# Side-chain swaps in a nanobody against a UspA domain-containing protein

The target was a UspA domain-containing protein: MTVVLAYAPGELGTAATRAAARAAVLLGTGVVVVNTTRGDRLVDPRWADHDQLVEVGTILEEAGVEHEVRHLQSSALPAEVVLGVAAEVDADLVVVGVRHRTPVGKLVLGSTAQQILLGAACPVLAVKPPAR

The starting nanobody, numbered sequentially along its chain, was: EVQLVESGGGLVQPGGSLTLSCAASGFTVSDSDMAWYRQAPGKKRELVAYITDDDDTAYMKSVKGRFTISRDNAKNSVYLQMNSLRAEDTAVYYCAAAITDDLKAYWGQGTLVTVSS

In silico complex, binder last:
Amino acid sequence: MTVVLAYAPGELGTAATRAAARAAVLLGTGVVVVNTTRGDRLVDPRWADHDQLVEVGTILEEAGVEHEVRHLQSSALPAEVVLGVAAEVDADLVVVGVRHRTPVGKLVLGSTAQQILLGAACPVLAVKPPAR
Amino acid sequence: EVQLVESGGGLVQPGGSLTLSCAASGFTVSDSDMAWYRQAPGKKRELVAYITDDDDTAYMKSVKGRFTISRDNAKNSVYLQMNSLRAEDTAVYYCAAAITDDLKAYWGQGTLVTVSS
């Protein structure tokens, strides 16, 4: 019984981490944090550095939520990595950040979020960035 | 004291509809994540629907498009609209909450939904 967080650094990733923490409290479970990149890239802004993973851990620890970090290089697409971990741990919920609306208010889903929503066997919580 | 009280369960035919209500007291629903769970005899408890304080929602795959979680902040209540009910939806349904800055979840007593064929 686990919440899986599909994490990428940035404001959206921080919001998704906080949402995963609240969900884990409600569900009475821990969080598996998945951060992944394809191993064939020299620079990937979605690949978390040490300080970014410390921030994730701090948010979860402050909520009293146990966690594990899966910091994975893989040739698979990011959504495939997330869905593979979710199946492995029999996830109760997957949390993923989605990009906010365009200037005309239309919600834009990235390909990773869309693939997770279509492929997950459990509920998917798609978290929007905080309103500013 | 935090309380969650579910109502609206009952006996319904397949294809029918029910609305479950969860009245909250001791906290403000608008500041909380809320969820509906269900448990059928001999089965694991399942997360049916989840709503954040920002109205982001999640649903289990078998109910998506049939069930809708919603919140009415003026009534301090959360609802589960259940349409196109199936025998597999028969269970006790529980309302649950995670209150901001609280490190624990709160649960109601449950309401029984029976879908007879």

All structures and outcomes were computed predictions, and none was measured in a laboratory.

## Contacts across the three CDRs

In the first round, the A105V variant was predicted to bind far worse than the starting design, which served as the initial baseline. A105, in the binder's CDR3, had rested against L26 on a target helix. The variant could not be placed reliably on the target, which suggested too little room there for a branched side chain.

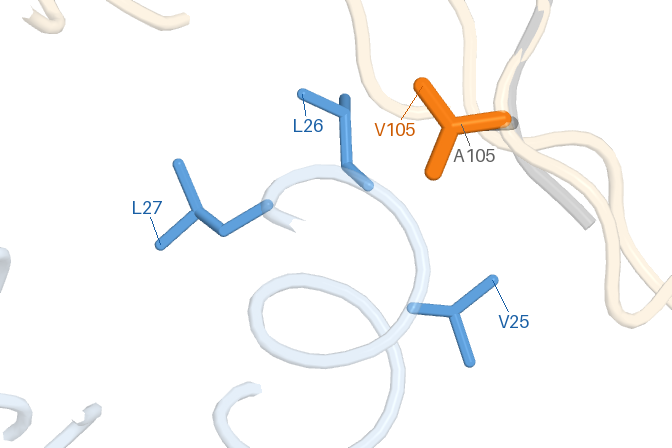
A105V overlaid on the baseline pose near target V25, L26 and L27, with the old side chain gray, the new one orange and target residues blue. These views use one predicted model apiece and draw its polar contacts as dashes; the description keeps to bonds found in a majority of the models.

Y50F+D56G, in CDR2, greatly destabilized the modelled complex and left its arrangement uncertain. Binder Y50 had lain against target A23, L26 and L125 and hydrogen-bonded to the A23 backbone, while binder D56 had held target K128 through a salt bridge and a backbone hydrogen bond. Both polar groups were removed together, so neither loss could be blamed alone.

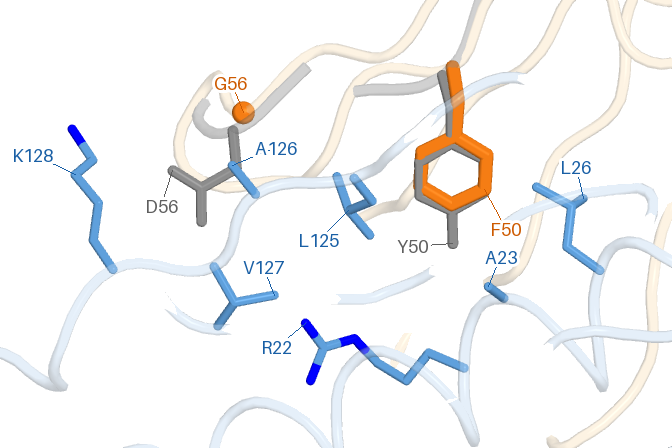
Y50F+D56G with target A23, L26, L125 and K128.

D33R, in CDR1, sharply lowered predicted affinity and gave no dependable binding mode. The aspartate had formed a salt bridge with target R22, so reversing its charge probably turned attraction into repulsion.

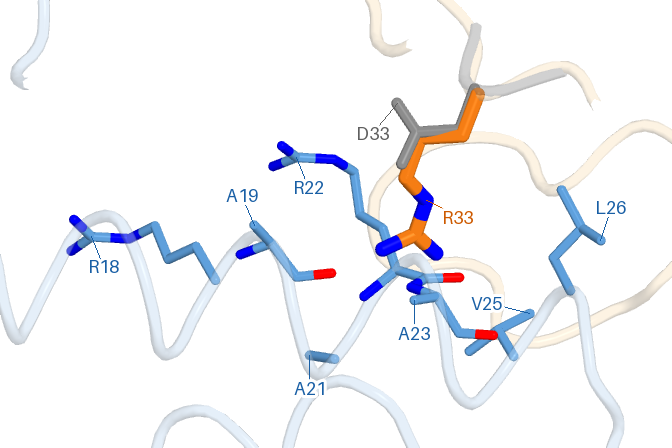
D33R overlaid on the baseline pose near target R22.

The L103M variant was predicted to bind better and became the baseline. In CDR3, leucine had leaned only on target A63, whereas methionine also reached A21, R22 and V25. Its flexible, unbranched chain apparently fitted more fully between these helical residues.

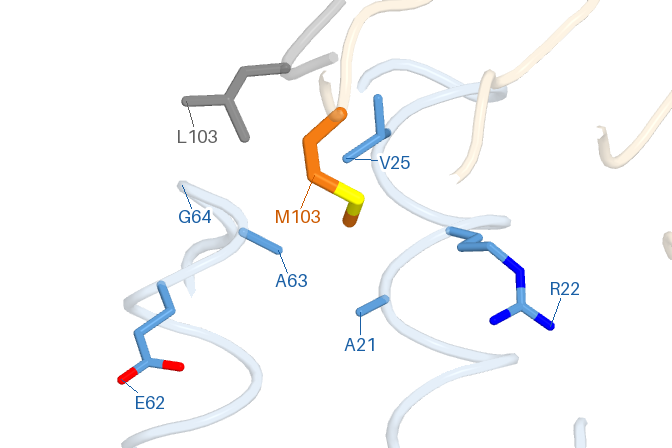
L103M with target A21, R22, V25 and A63.

## CDR2 along the strand and CDR3 against the helices

T57Q left the computed stability of the complex essentially unchanged and was not retained. Both side chains at this CDR2 position only grazed V124 and L125 on a target strand. Binder M103 lost its contact with target R22 at no evident cost.

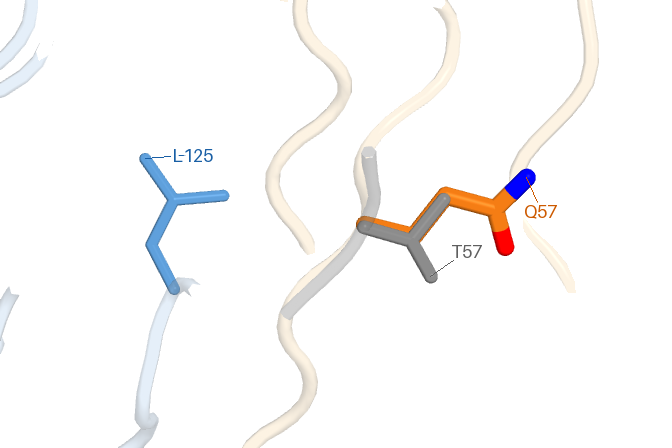
T57Q beside target L125.

Relative to the baseline, K104Y greatly reduced predicted affinity, and no credible placement emerged. This CDR3 lysine had merely brushed target V25, so its contacts did not explain the loss.

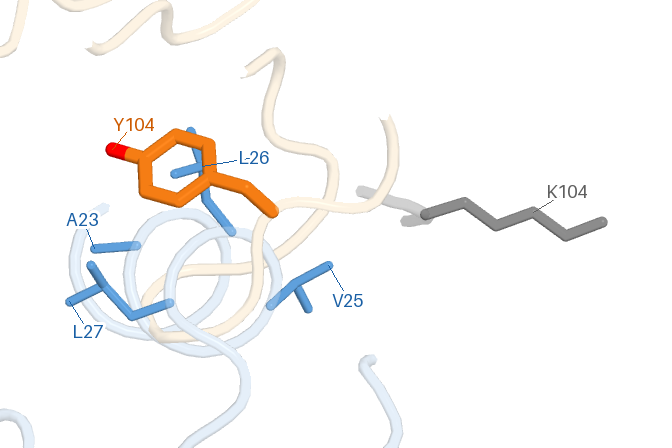
K104Y overlaid on the baseline pose near target V25 and L26.

The D54Y+D56G variant, altered in CDR2, was predicted to bind worse. D54 had skimmed target K128 and P129, and tyrosine made similarly faint contact with R22, A126 and V127. Glycine at 56 only brushed target L125, giving up the packing, salt bridge and hydrogen bond with K128. That loss was a plausible cause, although D56G was never tested alone.

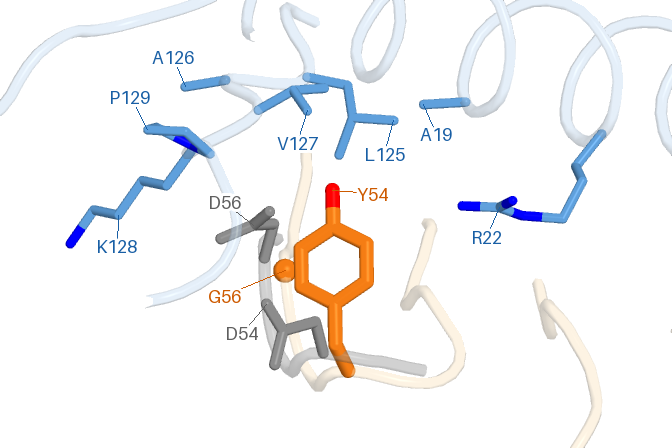
D54Y+D56G with target R22, L125, V127 and K128.

Y50L severely destabilized the predicted complex, leaving no well-defined orientation. Leucine remained hydrophobic, but lacked both the ring that had covered target A23, L26 and L125 and the hydroxyl available to the A23 backbone. Hydrophobicity alone seemed insufficient.

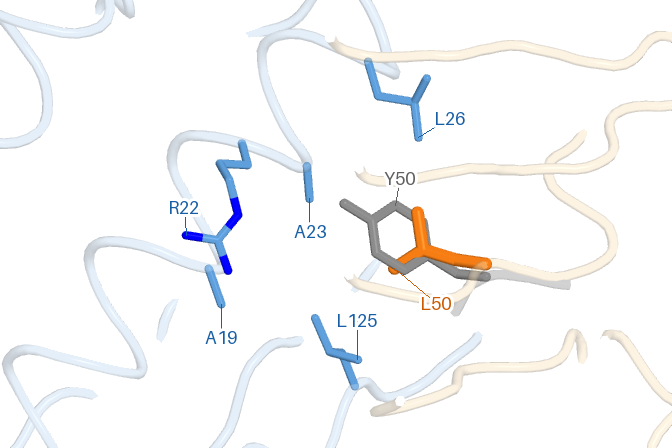
Y50L with target A23, L26 and L125.

M103I lowered expected affinity. Methionine's packing against target A21, R22, V25 and A63 gave way to glancing contact with V25, A63 and G64, perhaps because the branched isoleucine had less reach. A new salt bridge from binder D53 to target R22 did not compensate.

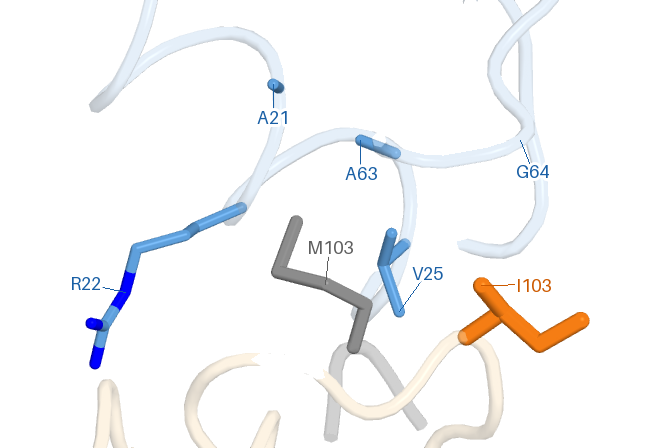
M103I with target V25, A63 and G64.

The M103Y variant was also predicted to bind worse. Tyrosine settled against target E62 and A63 and gave up A21, R22 and V25. Taken with leucine and isoleucine, this suggested that the position favored flexible reach over bulk.

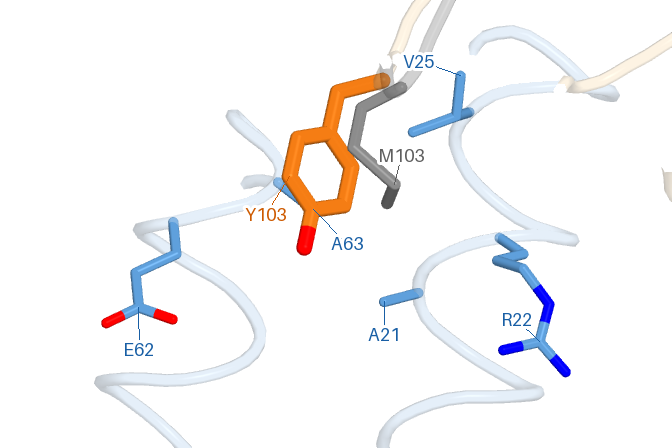
M103Y with target V25, E62 and A63.

Y50I strongly destabilized the modelled complex, which had no trustworthy geometry. Like leucine, isoleucine could supply neither tyrosine's flat face against target L26 and L125 nor its hydrogen bond to A23, and probably suffered for the same reason.

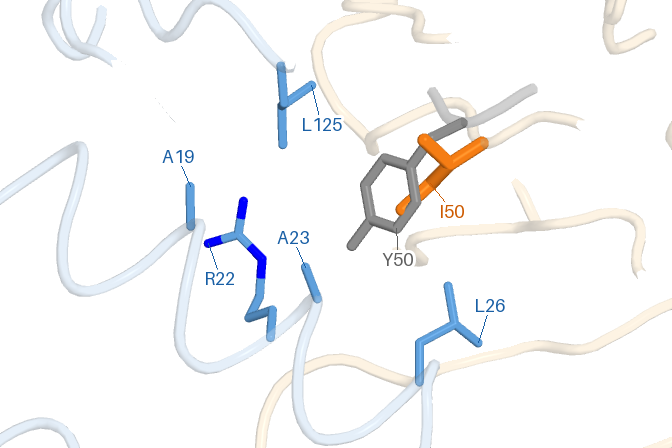
Y50I with target A23, L26 and L125.

## Around target R22 and L26

A105L dropped predicted affinity far below the baseline, and the binder could not be positioned with confidence. Both larger replacements for this alanine had now fared badly, strengthening the inference that space against target L26 was tight.

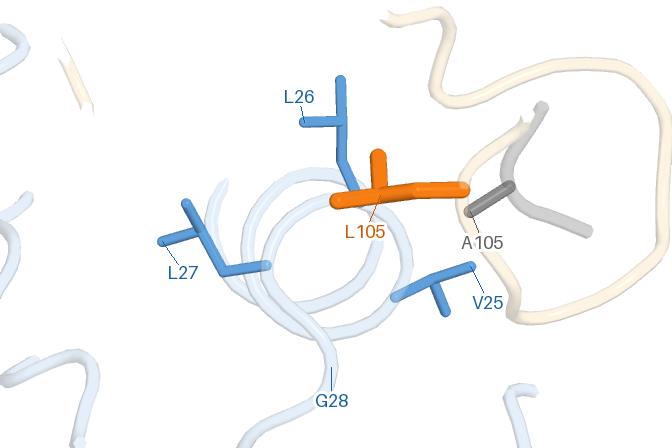
A105L overlaid on the baseline pose near target V25, L26 and L27.

The A98V variant was predicted to bind better, and the swap joined L103M in the baseline. This CDR3 alanine had contacted only target L26, while valine added R22 and V25, although binder M103 lost contact with target A63. Unlike position 105, this site appeared to have spare room for the added methyl groups.

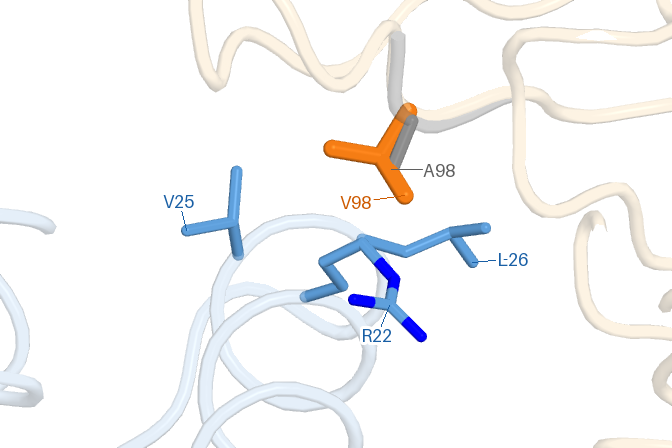
A98V with target R22, V25 and L26.

T100V, also in CDR3, left the modelled complex about as stable and was not kept. Valine sat against target R22, which threonine had only grazed, but the closer contact brought no clear benefit.

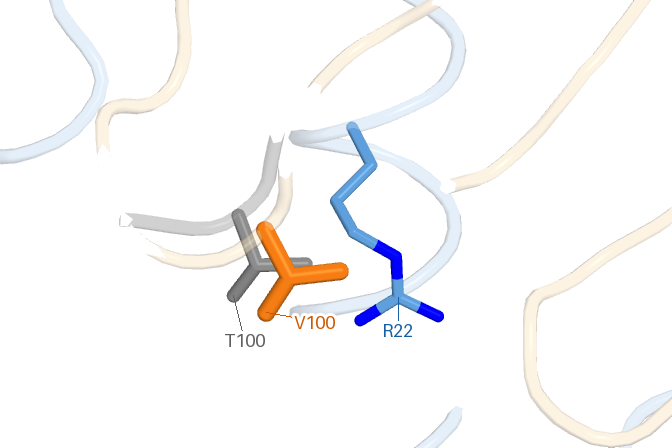
T100V beside target R22.

## CDR2 and the base of CDR3

T57Y held predicted affinity near the baseline and was set aside. Like threonine, tyrosine only skirted target V124, L125 and A126. Elsewhere, binder R45 gained contact with target M1 and a hydrogen bond to the L27 backbone, while binder D56 lost its hydrogen bond to target K128. As with glutamine, the side chain at 57 seemed to matter little.

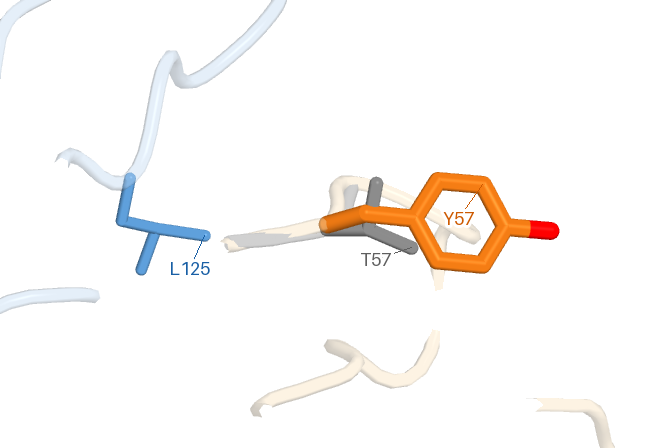
T57Y beside target L125.

The A97G variant was predicted to bind about as well and was not carried forward. Both residues at this CDR3 position made only marginal contact with target L26, so the methyl group appeared dispensable. Binder K61 gained a hydrogen bond to the target A120 backbone without evident advantage.

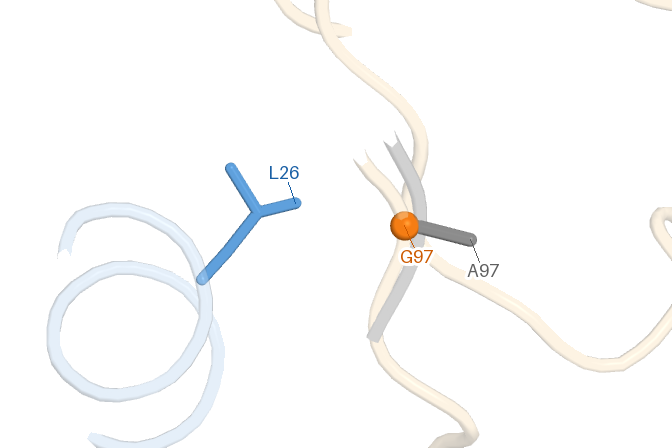
A97G beside target L26.

D53F+D54E stabilized the predicted complex and entered the baseline. In CDR2, D53 had scarcely reached target R22, whereas phenylalanine lay against it, as aromatic rings often do with arginine. D54 had lacked a steady partner in the preceding baseline, and glutamate just brushed target P130. The gain came despite losing the salt bridge from binder K44 to target D90 and the hydrogen bond from binder D56 to target K128. The contacts pointed toward F53, but neither swap was tested alone.

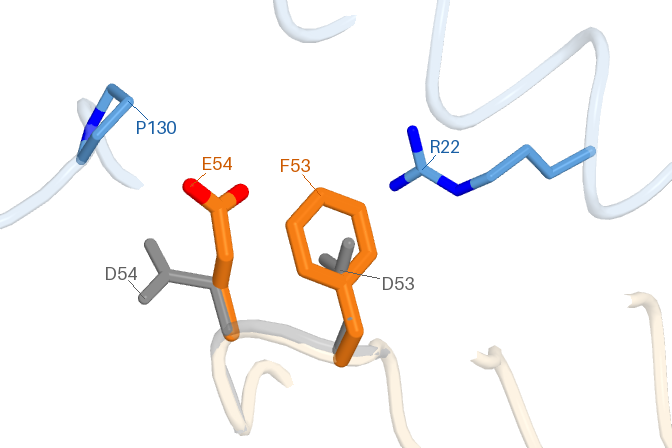
D53F+D54E with target R22 and P130.

Against this baseline, A58Y steeply lowered predicted affinity and yielded no convincing placement. The CDR2 alanine had nestled against target P123, V124 and L125, where a tyrosine ring was probably too large to fit.

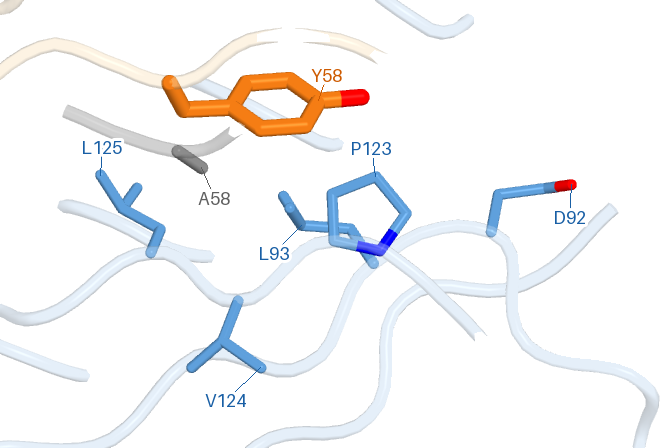
A58Y with target P123, V124 and L125.

## The interface as a whole

The best design carried D53F+D54E+A98V+L103M and was predicted to bind far better than the starting nanobody, with a confidently modelled interface. Its sequence was: EVQLVESGGGLVQPGGSLTLSCAASGFTVSDSDMAWYRQAPGKKRELVAYITFEDDTAYMKSVKGRFTISRDNAKNSVYLQMNSLRAEDTAVYYCAAVITDDMKAYWGQGTLVTVSS

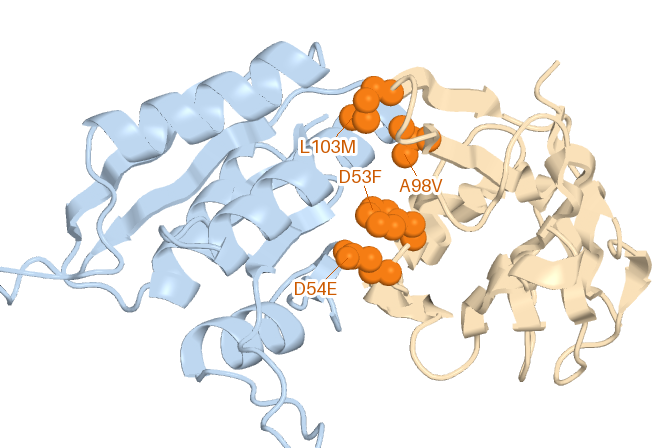
The final complex, with the target pale blue, the binder pale orange and the side chains of D53F+D54E+A98V+L103M as orange spheres.

The predictions favored a binder that enclosed target L26 with small and aromatic side chains: A35, Y37, Y50, A96, V98 and A105. Valine was preferred to alanine at 98, and tyrosine at 50 spanned helix and strand while hydrogen-bonding to the target backbone. Target R22 was best served by an acidic partner at binder position 33 and by nonpolar neighbors, namely V98, a flexible M103 and F53, the last supported only in combination with E54. Along the target stretch from P123 to K128, the favored design used L47, T52 and a small A58 for packing, with an acidic D56 facing the lysine.

The predictions argued against enlarging binder A105 or A58, reversing the charge at 33, making 50 aliphatic, placing branched or aromatic residues at 103, or putting tyrosine at 104. Both pairs containing D56G were also disfavored. The swaps tried at 57, 97 and 100 made little predicted difference, even when they added contacts.